The binder covered a mostly helical patch on an ankyrin repeat domain-containing protein from Rhodobacterales. Proline, alanine, valine, leucine and methionine gave this surface a hydrophobic character, interrupted by a few polar and charged side chains, while nearby loops supplied aspartates and a phenylalanine.

Target sequence, possibly a single domain of the protein: MKKLLFLTVVLAAIAAYMTNPSADGIEAQIDTMLQGAISDGQLDDVNDPAAVVLLALCKSDVPACAQMLRQGMDVRLSDQKLFTTVRASGFGKAVTCYGAYARLFCPGGLRDDA

Starting design, a minibinder of 78 residues: SKRNRLRFLMNVLKKVMAVAKKISDKEILEELLEALKELKKYLKNQEPDDEEEAEEQERVIRRIEEVIKFIEEKLEQQ

Here is the predicted structure of the unmutated complex.
């Protein structure tokens, strides 16, 4: 029992270290998350005039729109070795995400930024 | 900070023009046109902090007017 639990924890830590996503991988996944948020209407209440123009563009080119929205946000990454924390804010919205195991987890989703 | 936002807007407008050239859907073009007019109105109501910002703001407004004119001409051809 103890040996199996110890081995499992060690292997999970090694896998986490080897699959901690890079900055470029995180940017691509933020773009994907933003594409979903746009499609779900989570950005429909944004009042920023520049964002409104970009959201109109989303009707024609969603990936380009998401990329430009990300570029207009303040995105901060902190590498914790086994995982990476990501904070993104802009256009009155914010999200906190955690990159681990080659994936991005954003509990709470995109929320209003006070 | 306003200067950084104006530079971002210039980049947005370059992309908007490139995409607008490829759009044929009248409804999308009309929505984009209305959004650009609101952005122009917003910027005209902003008071620049100094002469450099005023010049940058005017450049952005002129670029918006160029994109608006292009879209209006494209809509008239449909």

The binder met the target through its first two helices and the loop between them. Each mutant was made from the current lead, initially the starting design, and compared with it. All structures and effects described here were predicted by computation, and none was measured in the laboratory.

## Mutant 1: E31W

E31, in the binder's second helix, formed a salt bridge with target K59. Replacing it with tryptophan greatly reduced predicted binding, and the mutant could not be placed reliably on the target. The charge pairing was necessarily gone, but the difficulty may instead have been fitting a large, rigid indole at this site.

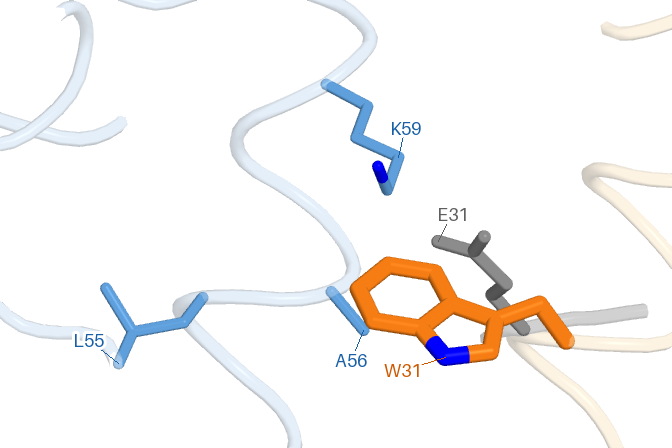
E31W beside target L55, A56 and K59, with the old side chain in gray, the new one in orange and target residues in blue. Here and below, any dashes link polar atoms that lie close in one sampled model; some don't hold up in repeat predictions, and the text doesn't count them.

## Mutant 2: L39M

Farther along the second helix, L39 rested against target P49 and V53. With methionine in its place, predicted binding was essentially unchanged. M39 kept both partners and reached target A50, while binder L32 gained contact with target A56 and L57. A flexible chain of similar volume could apparently stand in for leucine, but the added contacts brought no clear benefit, and leucine was retained.

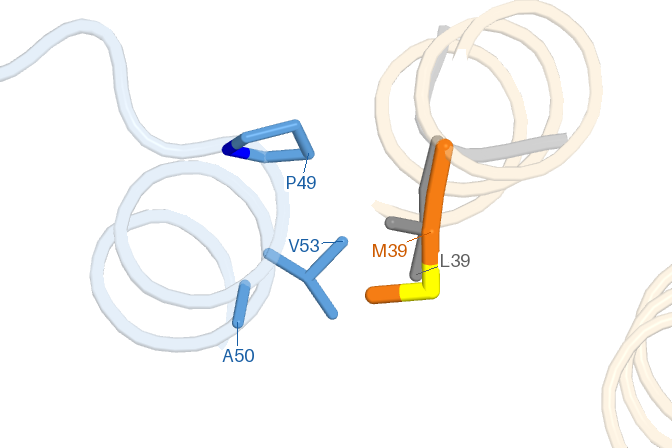
L39M with target P49, A50 and V53.

## Mutant 3: F8M

The ring of F8, in the first helix, lay against target L54, Q71, G72 and F91. Its replacement by methionine was computed to be unfavorable, and no dependable binding geometry emerged. Although hydrophobic, methionine probably could not reproduce the broad, flat face that phenylalanine offered to the target's glycine and aromatic ring.

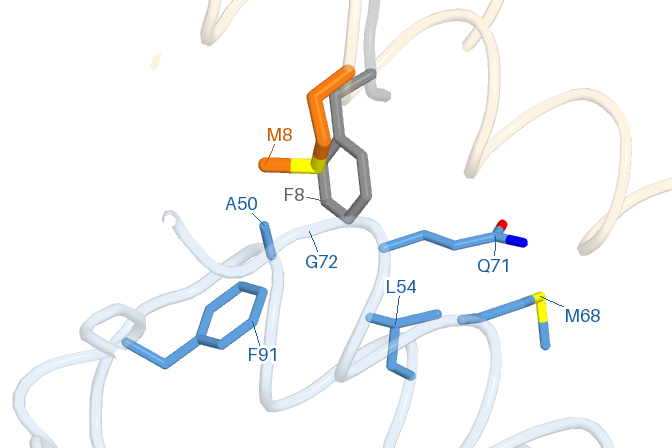
F8M among target A50, L54, M68, Q71, G72 and F91.

## Mutant 4: L39F

Binder L39, the partner of target P49 and V53, was next exchanged for phenylalanine. Computed binding went down sharply, leaving no trustworthy picture of the new contacts. Since methionine had been tolerated, the likely obstacle was the width and rigidity of the aromatic ring.

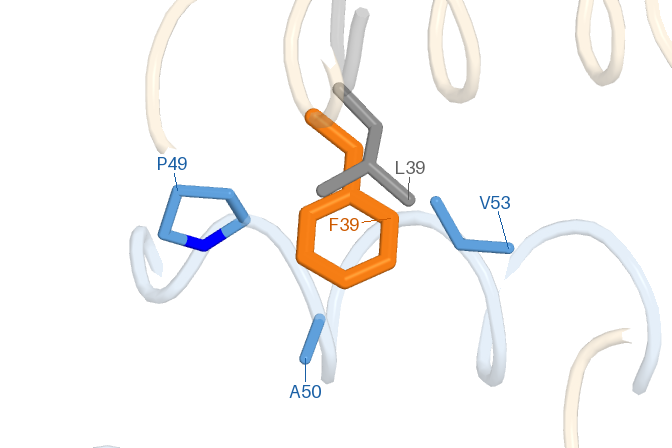
L39F next to target P49, A50 and V53.

## Mutant 5: L39I

The same leucine, lying on target P49 and V53, was changed to its isomer isoleucine. This replacement was expected to reduce affinity greatly, and it yielded no well-defined complex. With volume conserved, the result pointed to shape. Isoleucine branches at the β-carbon, unlike leucine or methionine, and may have crowded its neighbors close to the helix backbone.

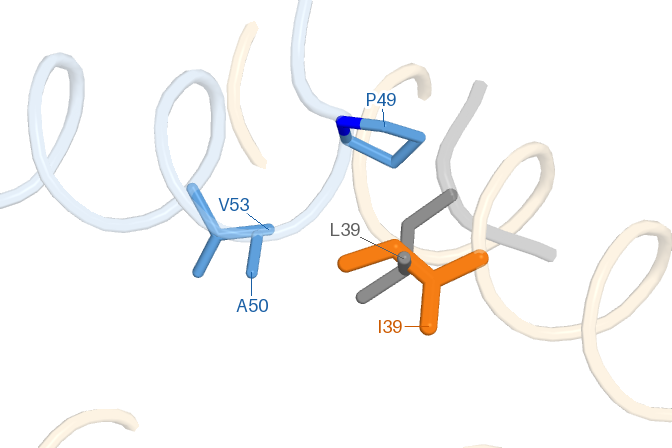
L39I with target P49, A50 and V53.

## Mutant 6: L9F

In the first helix, L9 touched target A50 and was replaced by phenylalanine. Predicted binding stayed about level. F9 still met A50, and binder F8, V12 and K15 picked up contacts with target A50, V53 and L57, respectively. The site seemed to have room for a ring without rewarding it, so the starting design remained the current lead.

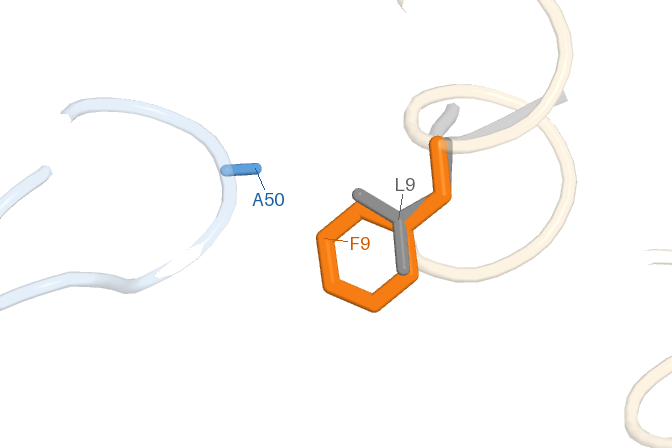
L9F beside target A50.

## Mutant 7: V19M

V19, in the first helix and in contact with target L57, was replaced by methionine. Predicted binding improved. M19 held on to L57 and extended to target D61, while binder I28 gained contact with target S60. The longer, unbranched chain probably covered surface beyond the reach of valine, and methionine also generally suits a helix better. This mutant became the current lead.

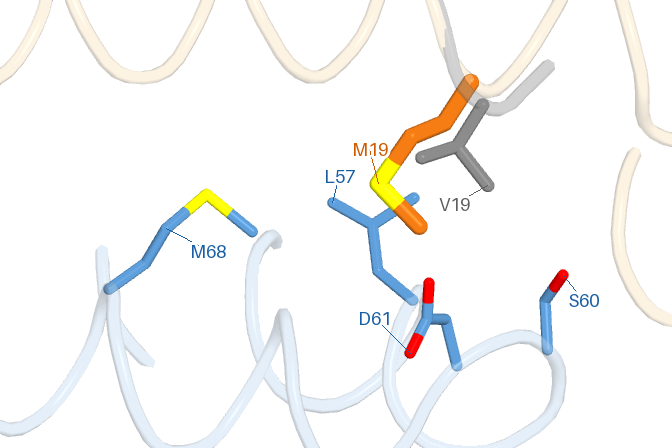
V19M among target L57, S60, D61 and M68.

## Mutant 8: R5A

In the current lead, R5 of the first helix formed a salt bridge with target D48. Shortening it to alanine was computed to be strongly unfavorable, and the binder's position became uncertain. A methyl group had neither the reach nor the charge to pair with aspartate, which suggested that the arginine had helped orient the helix on the hydrophobic patch.

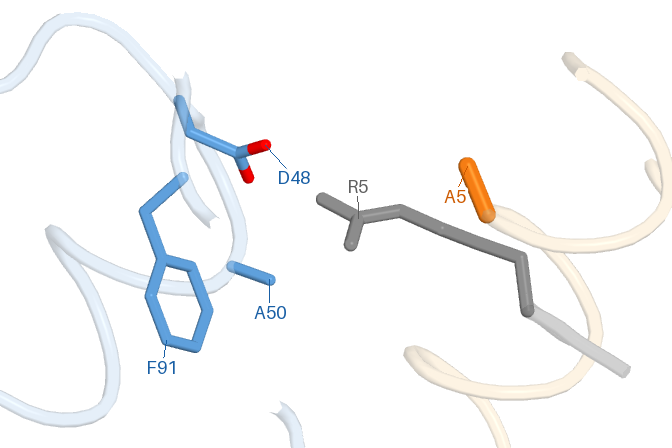
R5A with target D48, A50 and F91.

## Mutant 9: I23L

I23 sat in the loop between the binder's first two helices, where it touched target S60. When leucine took its place, computed binding fell steeply, and no reliable complex was obtained. The contact with serine did not explain so large an effect. Possibly the β-branched side chain helped hold the loop in a shape that fitted the target.

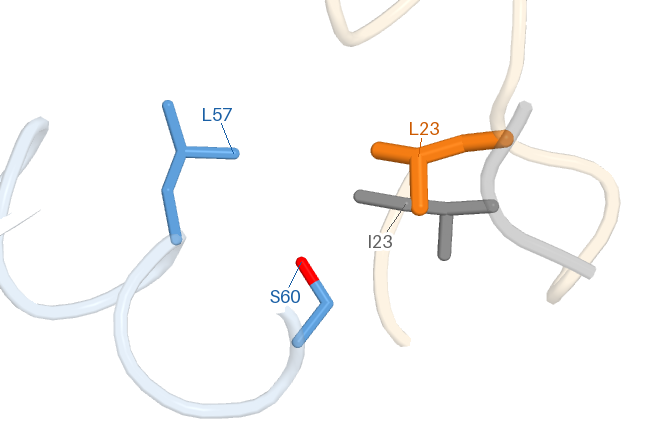
L23 of the I23L mutant near target L57 and S60.

## Mutant 10: A35I

The methyl group of A35, in the second helix, lay against target V52 and V53. Enlarging the residue to isoleucine reduced predicted binding by a wide margin, and the new contacts could not be assigned. Alanine probably allowed the binder and target helices to approach closely, so that extra bulk would have pushed them apart.

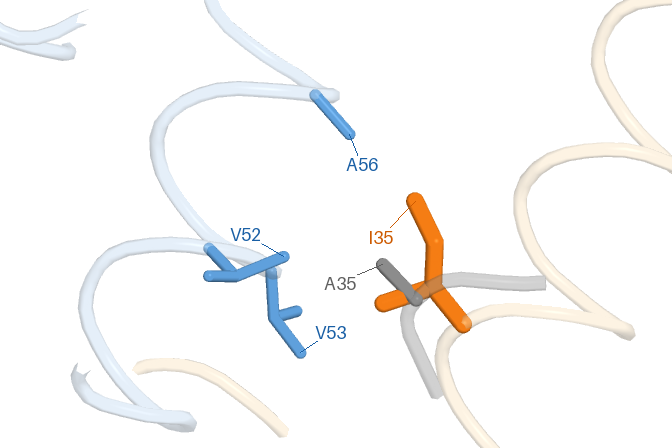
A35I facing target V52, V53 and A56.

## Mutant 11: I28F

I28 of the second helix, which contacted target K59 and S60, was changed to phenylalanine. A large loss of affinity was expected for this mutant, which lacked a convincing bound arrangement. The ring may have been too long or too rigid for the space that isoleucine had occupied.

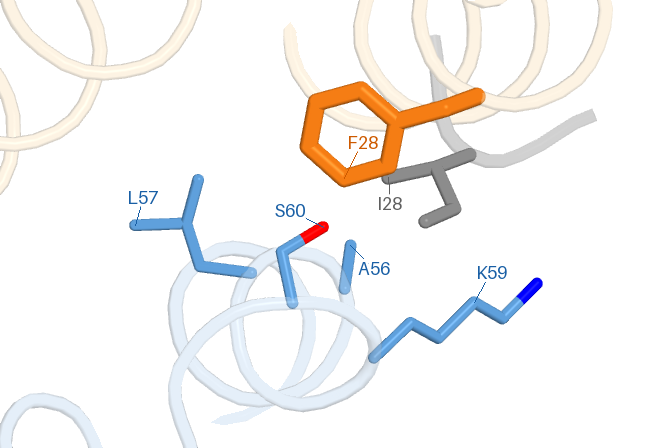
I28F with target A56, L57, K59 and S60.

## Mutant 12: I64A

I64 belonged to the binder's third helix and had no persistent contact with the target. Its replacement by alanine was computed to be favorable. A64 made no lasting contact either, so the interface offered no explanation. Alanine's preference for helices, or an adjustment in packing within the binder, might have acted indirectly. I64A joined V19M in the current lead.

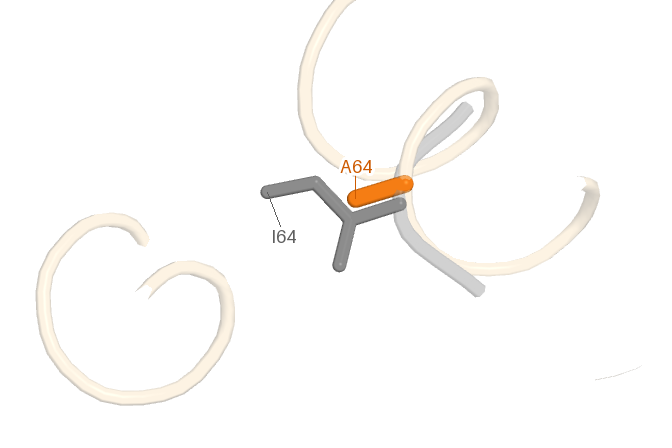
I64A, with no target residue near enough to be drawn.

## Mutant 13: L39I

The L39I replacement was now made in the lead carrying V19M and I64A, where L39 still met target P49 and V53. Predicted binding was again greatly reduced, with no dependable placement of the binder. The same outcome in both backgrounds supported the inference that β-branching was a poor local fit.

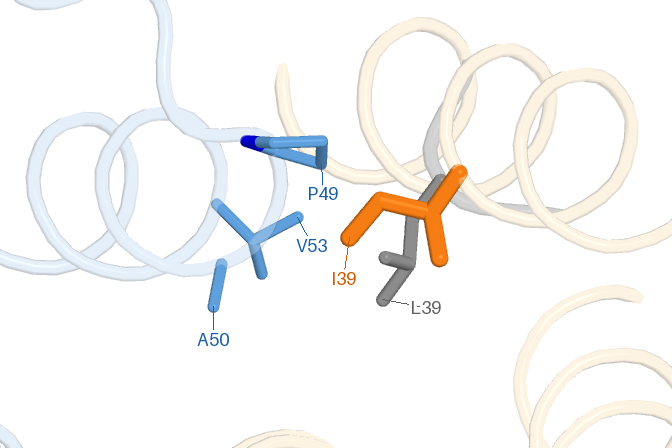
L39I alongside target P49, A50 and V53.

## Mutant 14: E31P

In the current lead, E31 lay against target A56 and K59 and formed a salt bridge with the latter. Exchanging it for proline left predicted binding roughly unchanged. P31 only grazed A56 and K59, and it was not carried forward. The salt bridge thus appeared dispensable, making bulk the likelier cause of the tryptophan result. Proline often disrupts helices, but a location early in this one may have limited the cost.

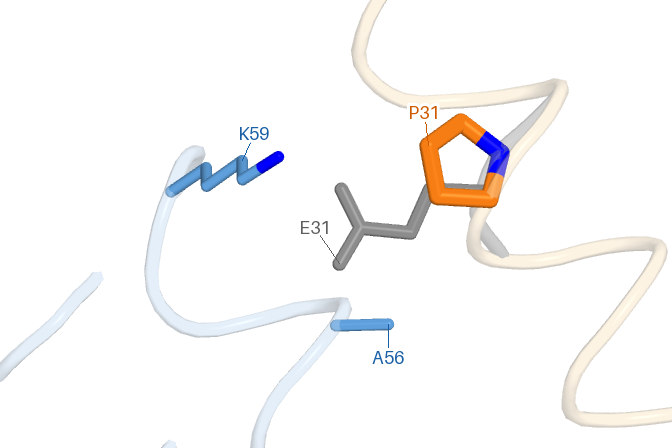
E31P beside target A56 and K59.

## Mutant 15: V12M

V12, in the first helix, touched target L54 in the current lead and was replaced by methionine. Computed binding went up. M12 spread across target A50, V53 and L54. Elsewhere, binder K15 gained a hydrogen bond to target Q71, and binder L9 lost its contact with target A50. The flexible chain probably followed the nonpolar surface more fully than valine had, and the hydrogen bond may also have contributed. V12M was added to the current lead.

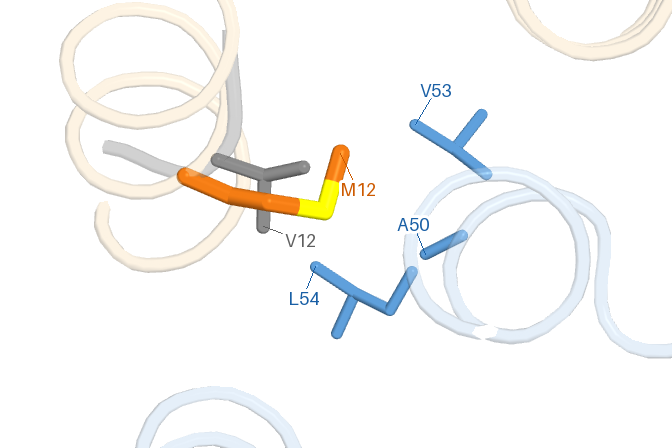
V12M with target A50, V53 and L54.

## Mutant 16: L6F

L6, a residue of the first helix without sustained target contact, was changed to phenylalanine. The replacement was computed to be about neutral. F6 likewise did not engage the target, although binder V16 gained contact with target V53. Position 6 probably faced away from the interface, and the replacement was not kept.

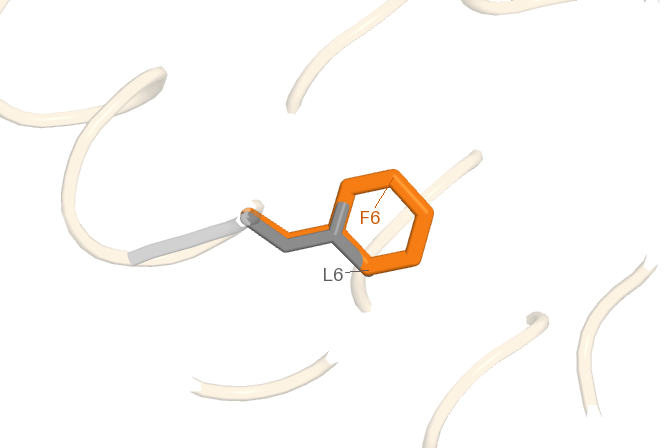
L6F, with no target residue close enough to appear.

## What the predictions favored

The best design was mutant 15, which combined V12M, V19M and I64A. Its predicted binding was greatly improved over that of the starting design, and its interface was modelled with confidence.

Final sequence: SKRNRLRFLMNMLKKVMAMAKKISDKEILEELLEALKELKKYLKNQEPDDEEEAEEQERVIRRAEEVIKFIEEKLEQQ

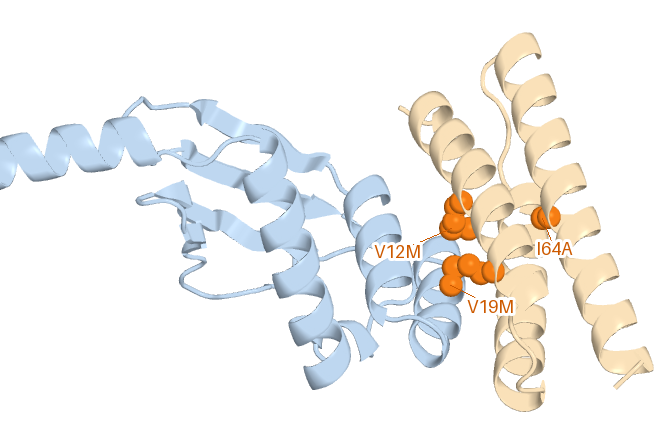
The whole final complex, with the target in pale blue, the binder in pale orange and the side chains from V12M, V19M and I64A as orange spheres.

Along the binder's first helix, the predictions favored long, flexible hydrophobic chains over valine at positions 12 and 19. M12 covered target A50, V53 and L54, and M19 covered target L57, D61 and A64. They also favored keeping an aromatic ring at position 8, against target Q71, G72 and F91, and arginine at position 5, opposite target D48. Binder K15 met target M68 and Q71, and binder V16 met target L57, though neither was varied.

In the loop and second helix, the predictions favored preserving size and branching: isoleucine at positions 23 and 28 near target S60, a small alanine at 35 against target V52 and V53, and leucine or methionine at 39 against target P49 and V53. Binder L32, L36 and Y42 completed this face but went untested. Position 31 did not appear to need its charge, and away from the interface alanine was preferred to isoleucine at 64.

The changes to avoid, by these predictions, were aromatic bulk at binder positions 28, 31 and 39, enlargement at 35, loss of the arginine at 5 or the ring at 8, and even the seemingly mild exchange of leucine and isoleucine at 23 or 39.